Side-chain changes in a nanobody designed against an AA1-like domain-containing protein

The starting design was a 120-residue nanobody, set against an AA1-like domain-containing protein from Pleosporales with its CDR3 running alongside a target strand and its CDR2 and framework resting on neighboring loops. All structures and outcomes here are model predictions, not experimental results.

Target sequence, possibly one domain of the protein: MLSPILPLLLSTLPLLTTATPLLTRQSDTPSLTITNFIAFHADPYIEGAQSNLSFHVSDTRPGALGIEVDCAVPPTYFNLYAISALFDNCGDMARDVWYRYSETGLTVRRGWWVNETAYVRGTATQSLAGINPTTLADGKLWRKEEAWAFPMTVRASNPP

Starting nanobody: QVQLQESGGGLVQPGGSLRLSCAASGSITGILSMGWYRQTPGNQRELVATILDDGRKYYADSLKGRFTISRENAENTVYLQMNSLKPEDTAIYYCKYAVRIDEENKVTYWGQGTQVTVSS

Structure prediction before any mutation:
């Protein structure tokens, strides 16, 4: 079940307890939505085959919390895990949306202001295990067009 | 924040040559790679050439022997020499820098693009 909320976070309150589970209930957990996910891993033994990665990130919370951004690795001869091992920005750095891609799956990270003085960043990872790949002549394609939820673990952070 | 600006594009006849340049604003450390991509309407960006921080160079197979990537180390400038140009080389050419900014993060920067048109 859920646990209750830490009220005021701040000056008056330590719940305690819950600095770690800072109000992270299922329905209260901020979530990013990924759509149109494509990861193509080219067969390294097929000359000329190139890998790529792309997806759209949205946060449908109202107001300044909402965001829409595309993330991509353009076609490349390099291994996607090798060149996506570090977090890379999606579009505009001011939006503070980043991704990393590895054998454990896709990780996305986003920051936002919770009020005029407190900034947080959420991070979420989803494995590709739930996506059935398509084997092509020149590689393997993981594709998920429909909405894919990325519920985030949120921590306090310095703003960008 | 790094800004990239391409230059050197334009109209050229088949068989001609162009040299593209891409300059980065300010002082940059941590460059992992610099490269060139090109794009035609309705298609995704296509790799043209990449030069790594250790000097290794990679080219798209379709451009074999006609294009040369190089860099000016002191100026953080990357060049693309394009020889024996063909009409199919017509595209907007973008430079790209990948820059490590700390232990966990890198940033990919793109230029604004410069048009290359190969036409009689």
């Amino acid at each position: 079940m859920l646990s209750p909320i830490l009220p005021l976070l701040l000056s008056t309150l330590p719940l305690l307890t819950t600095a770690t589970p800072l109000l992270t209930r299922q329905s209260d957990t901020p979530s990013l939505t990924i759509t149109n996910f494509i990861a193509f891993h080219a067969d390294p033994y097929i000359e000329g085959a190139q890998s790529n990665l792309s997806f759209h990130v949205s946060d449908t919370r109202p107001g300044a919390l909402g965001i829409e951004v595309d993330c991509a690795v353009p076609p490349t001869y390099f291994n996607l895990y090798a060149i996506s091992a570090l977090f890379d920005n999606c579009g505009d750095m001011a939006r503070d949306v980043w991704y990393r891609y590895s054998e454990t799956g896709l990780t996305v990270r986003r920051g936002w202001w919770v009020n005029e003085t407190a900034y947080v960043r959420g991070t979420a990872t989803q494995s590709l295990a739930g996506i059935n790949p398509t084997t092509l002549a020149d590689g393997k394609l993981w594709r998920k067009e429909e909405a894919w939820a990325f519920p985030m673990t949120v921590r306090a952070s310095n703003p960008p | 924040q790094v800004q990239l600006q391409e230059s050197g594009g334009g109209l050229v006849q088949p068989g001609g040559s162009l040299r593209l340049s891409c300059a980065a604003s300010g002082s940059i450390t941590g460059i992992l790679s610099m490269g060139w991509y090109r794009q035609t309407p309705g298609n995704q960006r296509e790799l043209v050439a990449t030069i790594l921080d250790d000097g290794r160079k990679y080219y798209a197979d379709s451009l074999k022997g006609r294009f040369t990537i190089s860099r000016e180390n002191a100026e953080n400038t990357v060049y693309l020499q394009m020889n024996s140009l063909k009409p199919e080389d017509t595209a907007i050419y973008y430079c790209k820098y990948a820059v490590r900014i700390d232990e966990e993060n890198k940033v990919t920067y793109w230029g604004q693009g410069t048009q290359v048109t190969v036409s009689s």

Numbering is sequential along each chain rather than by an antibody scheme, and residues are the nanobody's unless marked as the target's. CDR3 met the target around F87, D88 and N89. Framework residues Y37, Q44, L47 and W110, with L52 and Y58 of CDR2, covered the target loop from P74 to F78. Each round was built on and compared with the parent sequence, meaning the best design up to that point.

Round 1 was K106Y+V107F. K106 had hydrogen-bonded to the backbone of target I83 and F87, lain against target L86 and D88, and formed a salt bridge with the latter. V107 had touched target M93 and W98. For predicted binding, the pair was very harmful. No reliable pose emerged, perhaps because two aromatic rings crowded the strand and the salt bridge was gone.

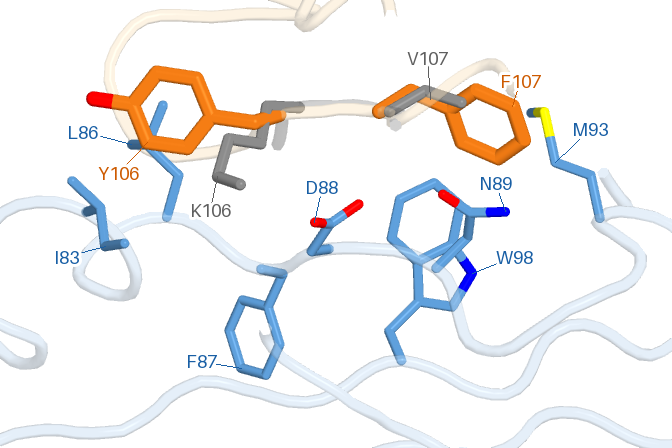
K106Y+V107F overlaid on the parent pose near target L86, D88, M93 and W98, with old side chains gray, new ones orange and target residues blue. Here and below, any dashes link polar atoms that lie close in one sampled model; the text goes by what most predictions agree on, which may be fewer bonds.

Round 2 tried N105W+T108H. N105 had hydrogen-bonded to target R109, and T108 to target D88 and N89. The computed binding verdict was strongly unfavorable. The model could not place the nanobody with confidence. Both changes put rings where small polar groups had been, and either may have been responsible.

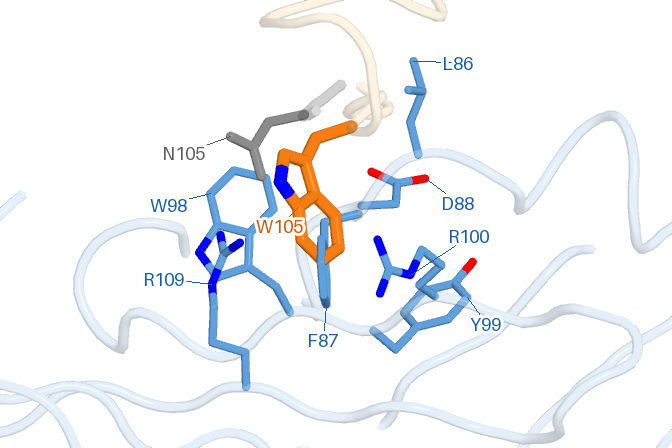
N105W overlaid on the parent pose near target F87, W98 and R109.

Round 3, N105I+K106M, replaced the partners of target R109 and D88. The modelled association deteriorated sharply, leaving no dependable pose. These hydrophobic side chains cannot reproduce the original polar bonds, which probably mattered.

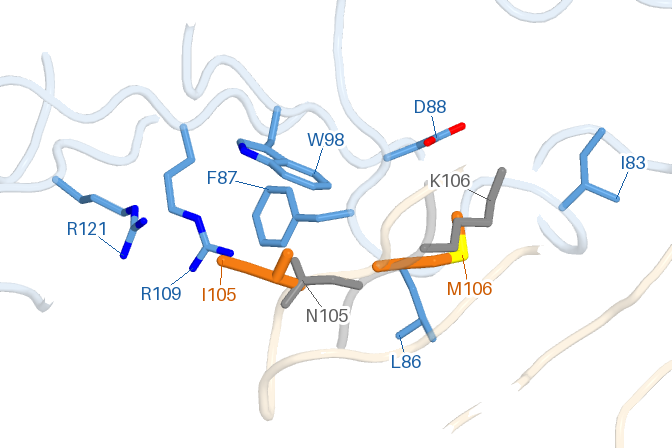
N105I+K106M with target I83, D88 and R109.

Round 4 made the single change Y58K, where the tyrosine had leaned on target F78. Predicted affinity was about the same, and the parent sequence stayed. Lysine also lay against target F78, suggesting that this contact did not need a ring.

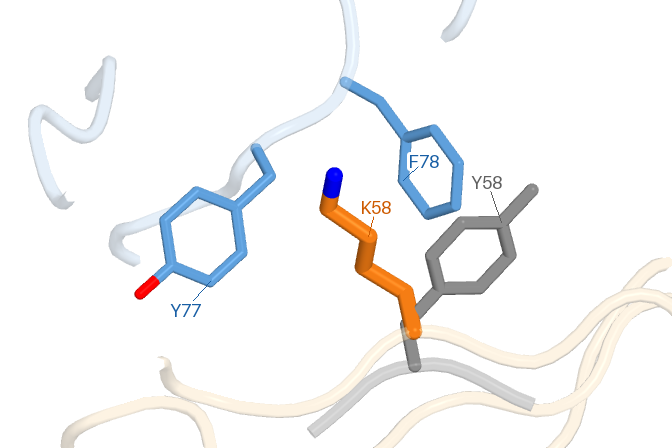
Y58K beside target Y77 and F78.

Round 5 was I101L+E104K. I101 had grazed target W98, while E104 had shared a backbone hydrogen bond with target F87. This variant was expected to bind far less strongly, and its placement was uncertain. A backbone bond can in principle survive a side-chain swap, so the contacts offered no clear cause, though the charge reversal was the more drastic change.

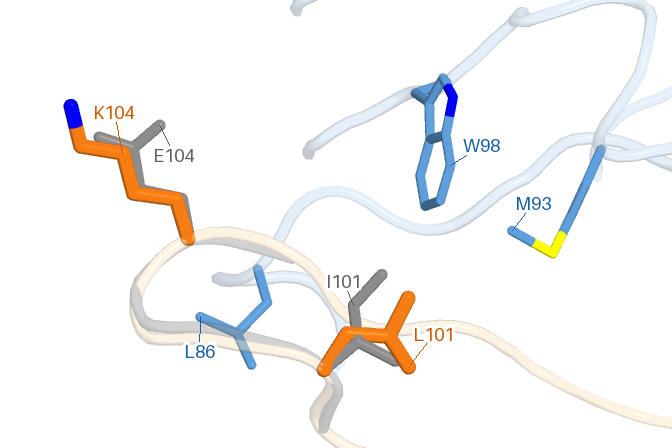
I101L+E104K overlaid on the parent pose near target L86, M93 and W98.

Round 6 introduced T108K+Y109S. T108 had bonded to target D88 and N89, and Y109 had only brushed target M93. The predicted hold loosened greatly, with no trustworthy pose. Lysine might have complemented the aspartate's charge, but perhaps a short hydroxyl fitted better, or the tyrosine supported the loop.

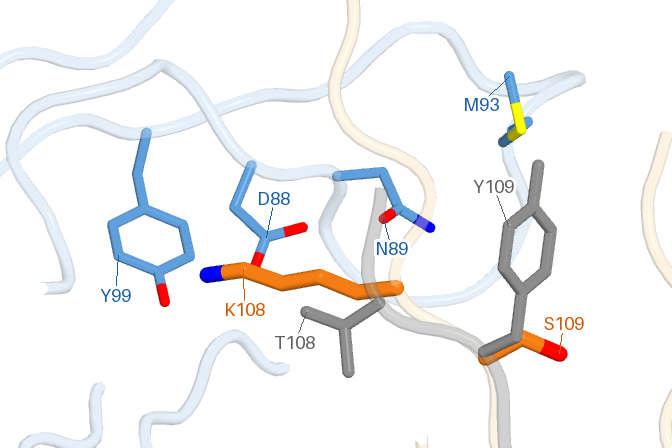
T108K+Y109S overlaid on the parent pose near target D88, N89 and M93.

Round 7 tested K106R alone, at the lysine lying across target I83, L86, F87 and D88. In the prediction, it was harmful to binding. Arginine kept the hydrogen bonds and salt bridge, and N105 gained contact with target W98. However, R106 no longer packed against target D88, and T108 lost its backbone bond to that residue. Shape apparently mattered as well as charge.

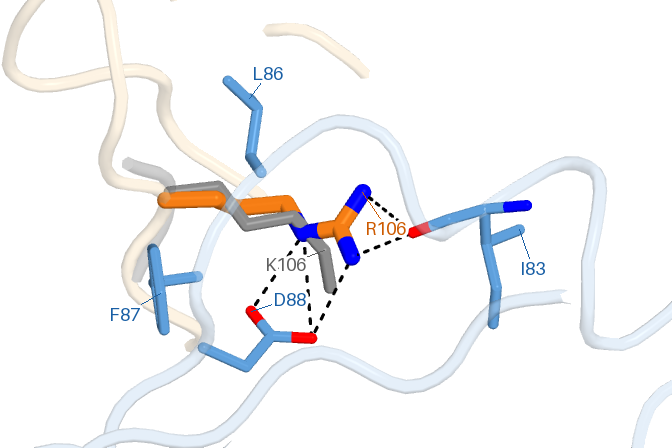
K106R among target I83, L86, F87 and D88.

Round 8 combined G30E+K106R, adding a change at a CDR1 glycine that had no consistent target contact. The computed verdict was unfavorable. E30 found no partner either, and R106 again lacked the packing against target D88, making the arginine the likelier cause.

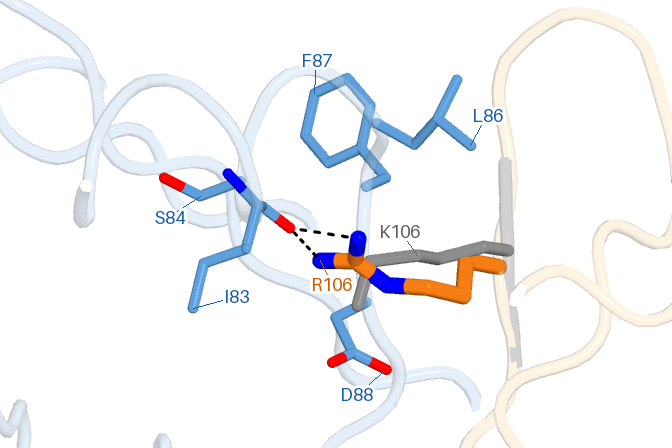
K106R near target I83, S84, L86 and D88.

Round 9 was Y58K+Y59E. Y58 had rested on target F78, and Y59 had skimmed target Y77. The modelled association improved, and this became the parent sequence. K58 now lay against target Y77, E59 still hardly reached it, and D61 gained contact with target E47. Since Y58K alone had been neutral, the gain probably came from Y59E or the combination, though the contacts did not show how.

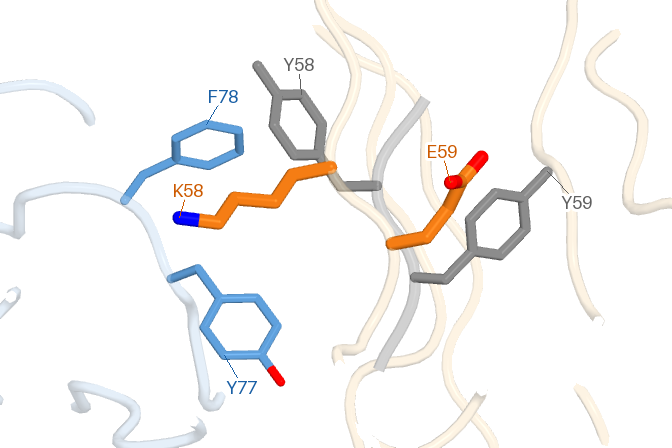
Y58K+Y59E beside target Y77 and F78.

Round 10 tried E104Y+K106T. Both original residues had backbone bonds to target F87, and K106 also contacted target I83, L86 and D88. Predicted affinity was far lower, and no convincing pose was found. Threonine was probably too short to stand in for lysine, although the tyrosine may have contributed.

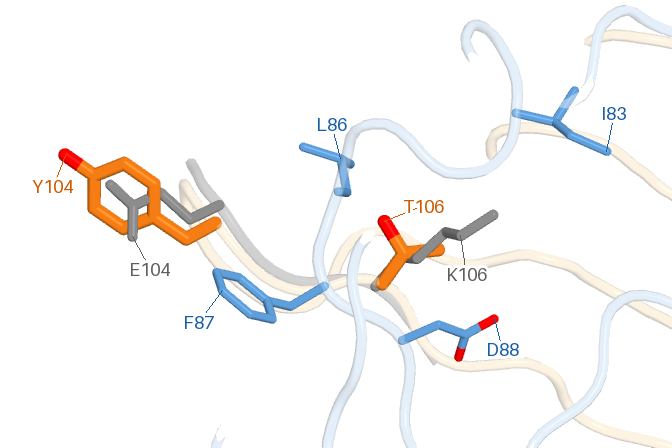
E104Y+K106T overlaid on the parent pose near target I83, L86, F87 and D88.

Round 11 made T50I+V107T. T50 had sat against target F78, and V107 against target M93 and W98. The variant was expected to bind less strongly. I50 kept its contact, but T107 only grazed target D88, N89 and M93, and T108 lost its backbone bond to target D88. Weaker packing at 107 was a plausible cause, but was not tested separately.

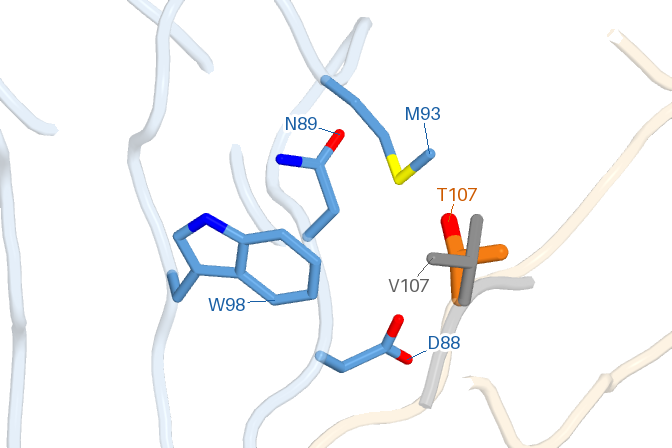
V107T with target D88, N89, M93 and W98.

Round 12 was L32W+T108A. L32 had lightly touched target L86, and T108 had two kinds of hydrogen bond to target D88, through backbone and side chain. The computed hold became much looser. W32 made no lasting contact and A108 scarcely met target D88. Losing the hydroxyl was a likely reason, though the bulky tryptophan could also have hurt.

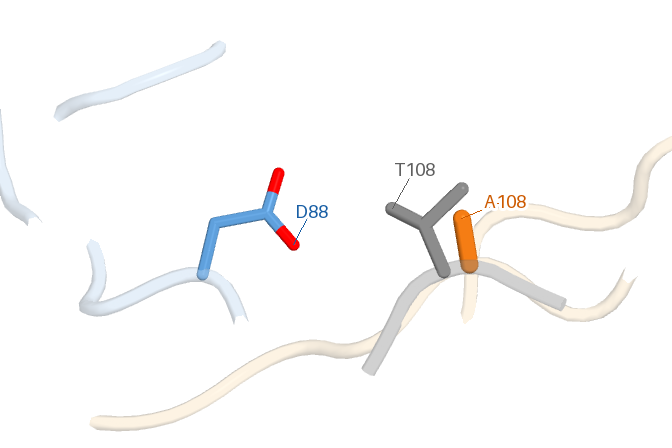
T108A next to target D88.

Round 13 introduced I101L+V107R. In the parent sequence both residues had packed against target W98, and V107 against target M93 too. For predicted binding the pair was beneficial, and it was carried forward. L101 stayed on target W98, while R107 kept only target M93, presumably using its long hydrocarbon stem. No new contact explained the gain, and neither change can be credited alone. I101L could evidently be tolerated, which pointed further toward E104K in round 5.

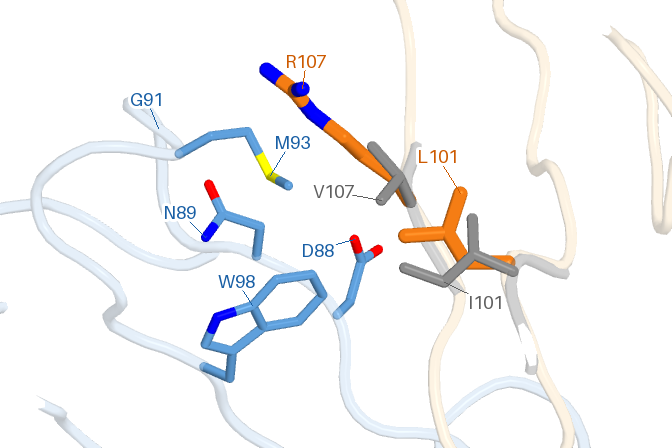
I101L+V107R near target D88, M93 and W98.

Round 14 tested T50D, at the threonine touching target F78. The computed verdict was favorable, and the change joined the parent sequence. Aspartate kept that contact and added hydrogen bonds to target T76 and the backbone of target Y77, while A60 gained a backbone bond to the same tyrosine. The carboxylate likely suited the loop's available hydrogen-bond donors.

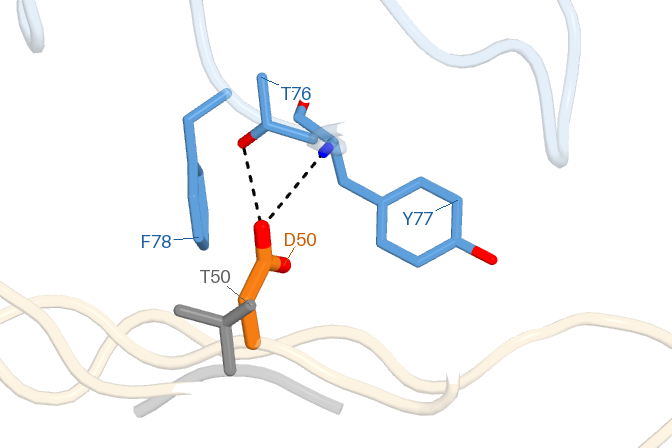
T50D against target T76, Y77 and F78.

Round 15 was L52M+N105D. L52 had packed against target F78, and N105 had bonded to target R109. The modelled association deteriorated badly, with no reliable pose. Aspartate might have been expected to pair with the arginine, so the contacts left this unexplained, and the methionine could equally have been the cause.

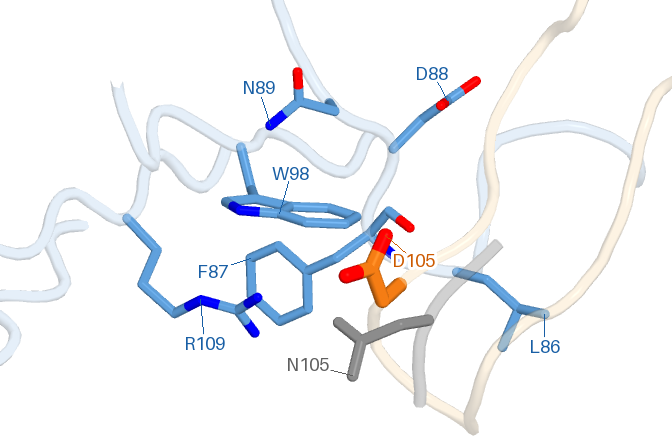
L52M+N105D is represented by N105D, overlaid on the parent pose near target D88, W98 and R109.

The best design overall came from round 14 and carried T50D+Y58K+Y59E+I101L+V107R. It was predicted to bind far better than the start, with a confidently modelled interface in which K58 also formed a salt bridge with target E47.

Final nanobody: QVQLQESGGGLVQPGGSLRLSCAASGSITGILSMGWYRQTPGNQRELVADILDDGRKKEADSLKGRFTISRENAENTVYLQMNSLKPEDTAIYYCKYAVRLDEENKRTYWGQGTQVTVSS

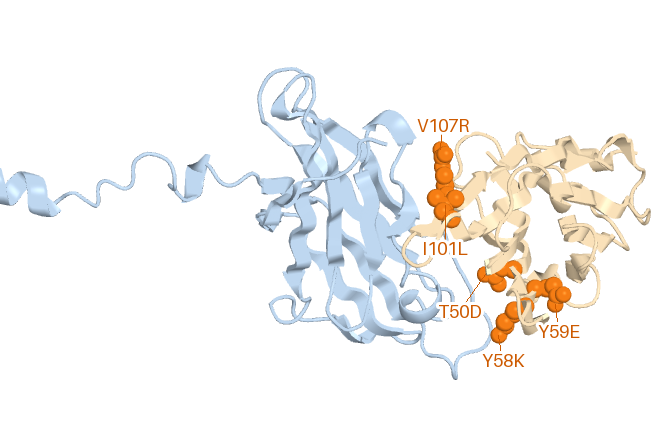
The final complex, with the target pale blue, the nanobody pale orange and the changed side chains as orange spheres.

Along the target's F87 to N89 strand, the predictions favor keeping E104, N105, K106 and T108, which supply backbone pairing, a partner for target R109, a slender lysine reaching target I83, and a hydroxyl for target D88. Every variant that altered this set fared worse, whether with rings, hydrophobic groups or different charges, although only K106R was tested alone. Nearby, they favor leucine at 101 on target W98 together with arginine at 107 on target M93.

On the target's P74 to F78 loop, the predictions favor retaining the packing of Y37, L47, L52 and W110, adding a short hydrogen-bond acceptor such as aspartate at 50, and pairing lysine at 58 with glutamate at 59. The main thing to avoid is disturbing the CDR3 strand contacts, even with a swap as mild as lysine to arginine.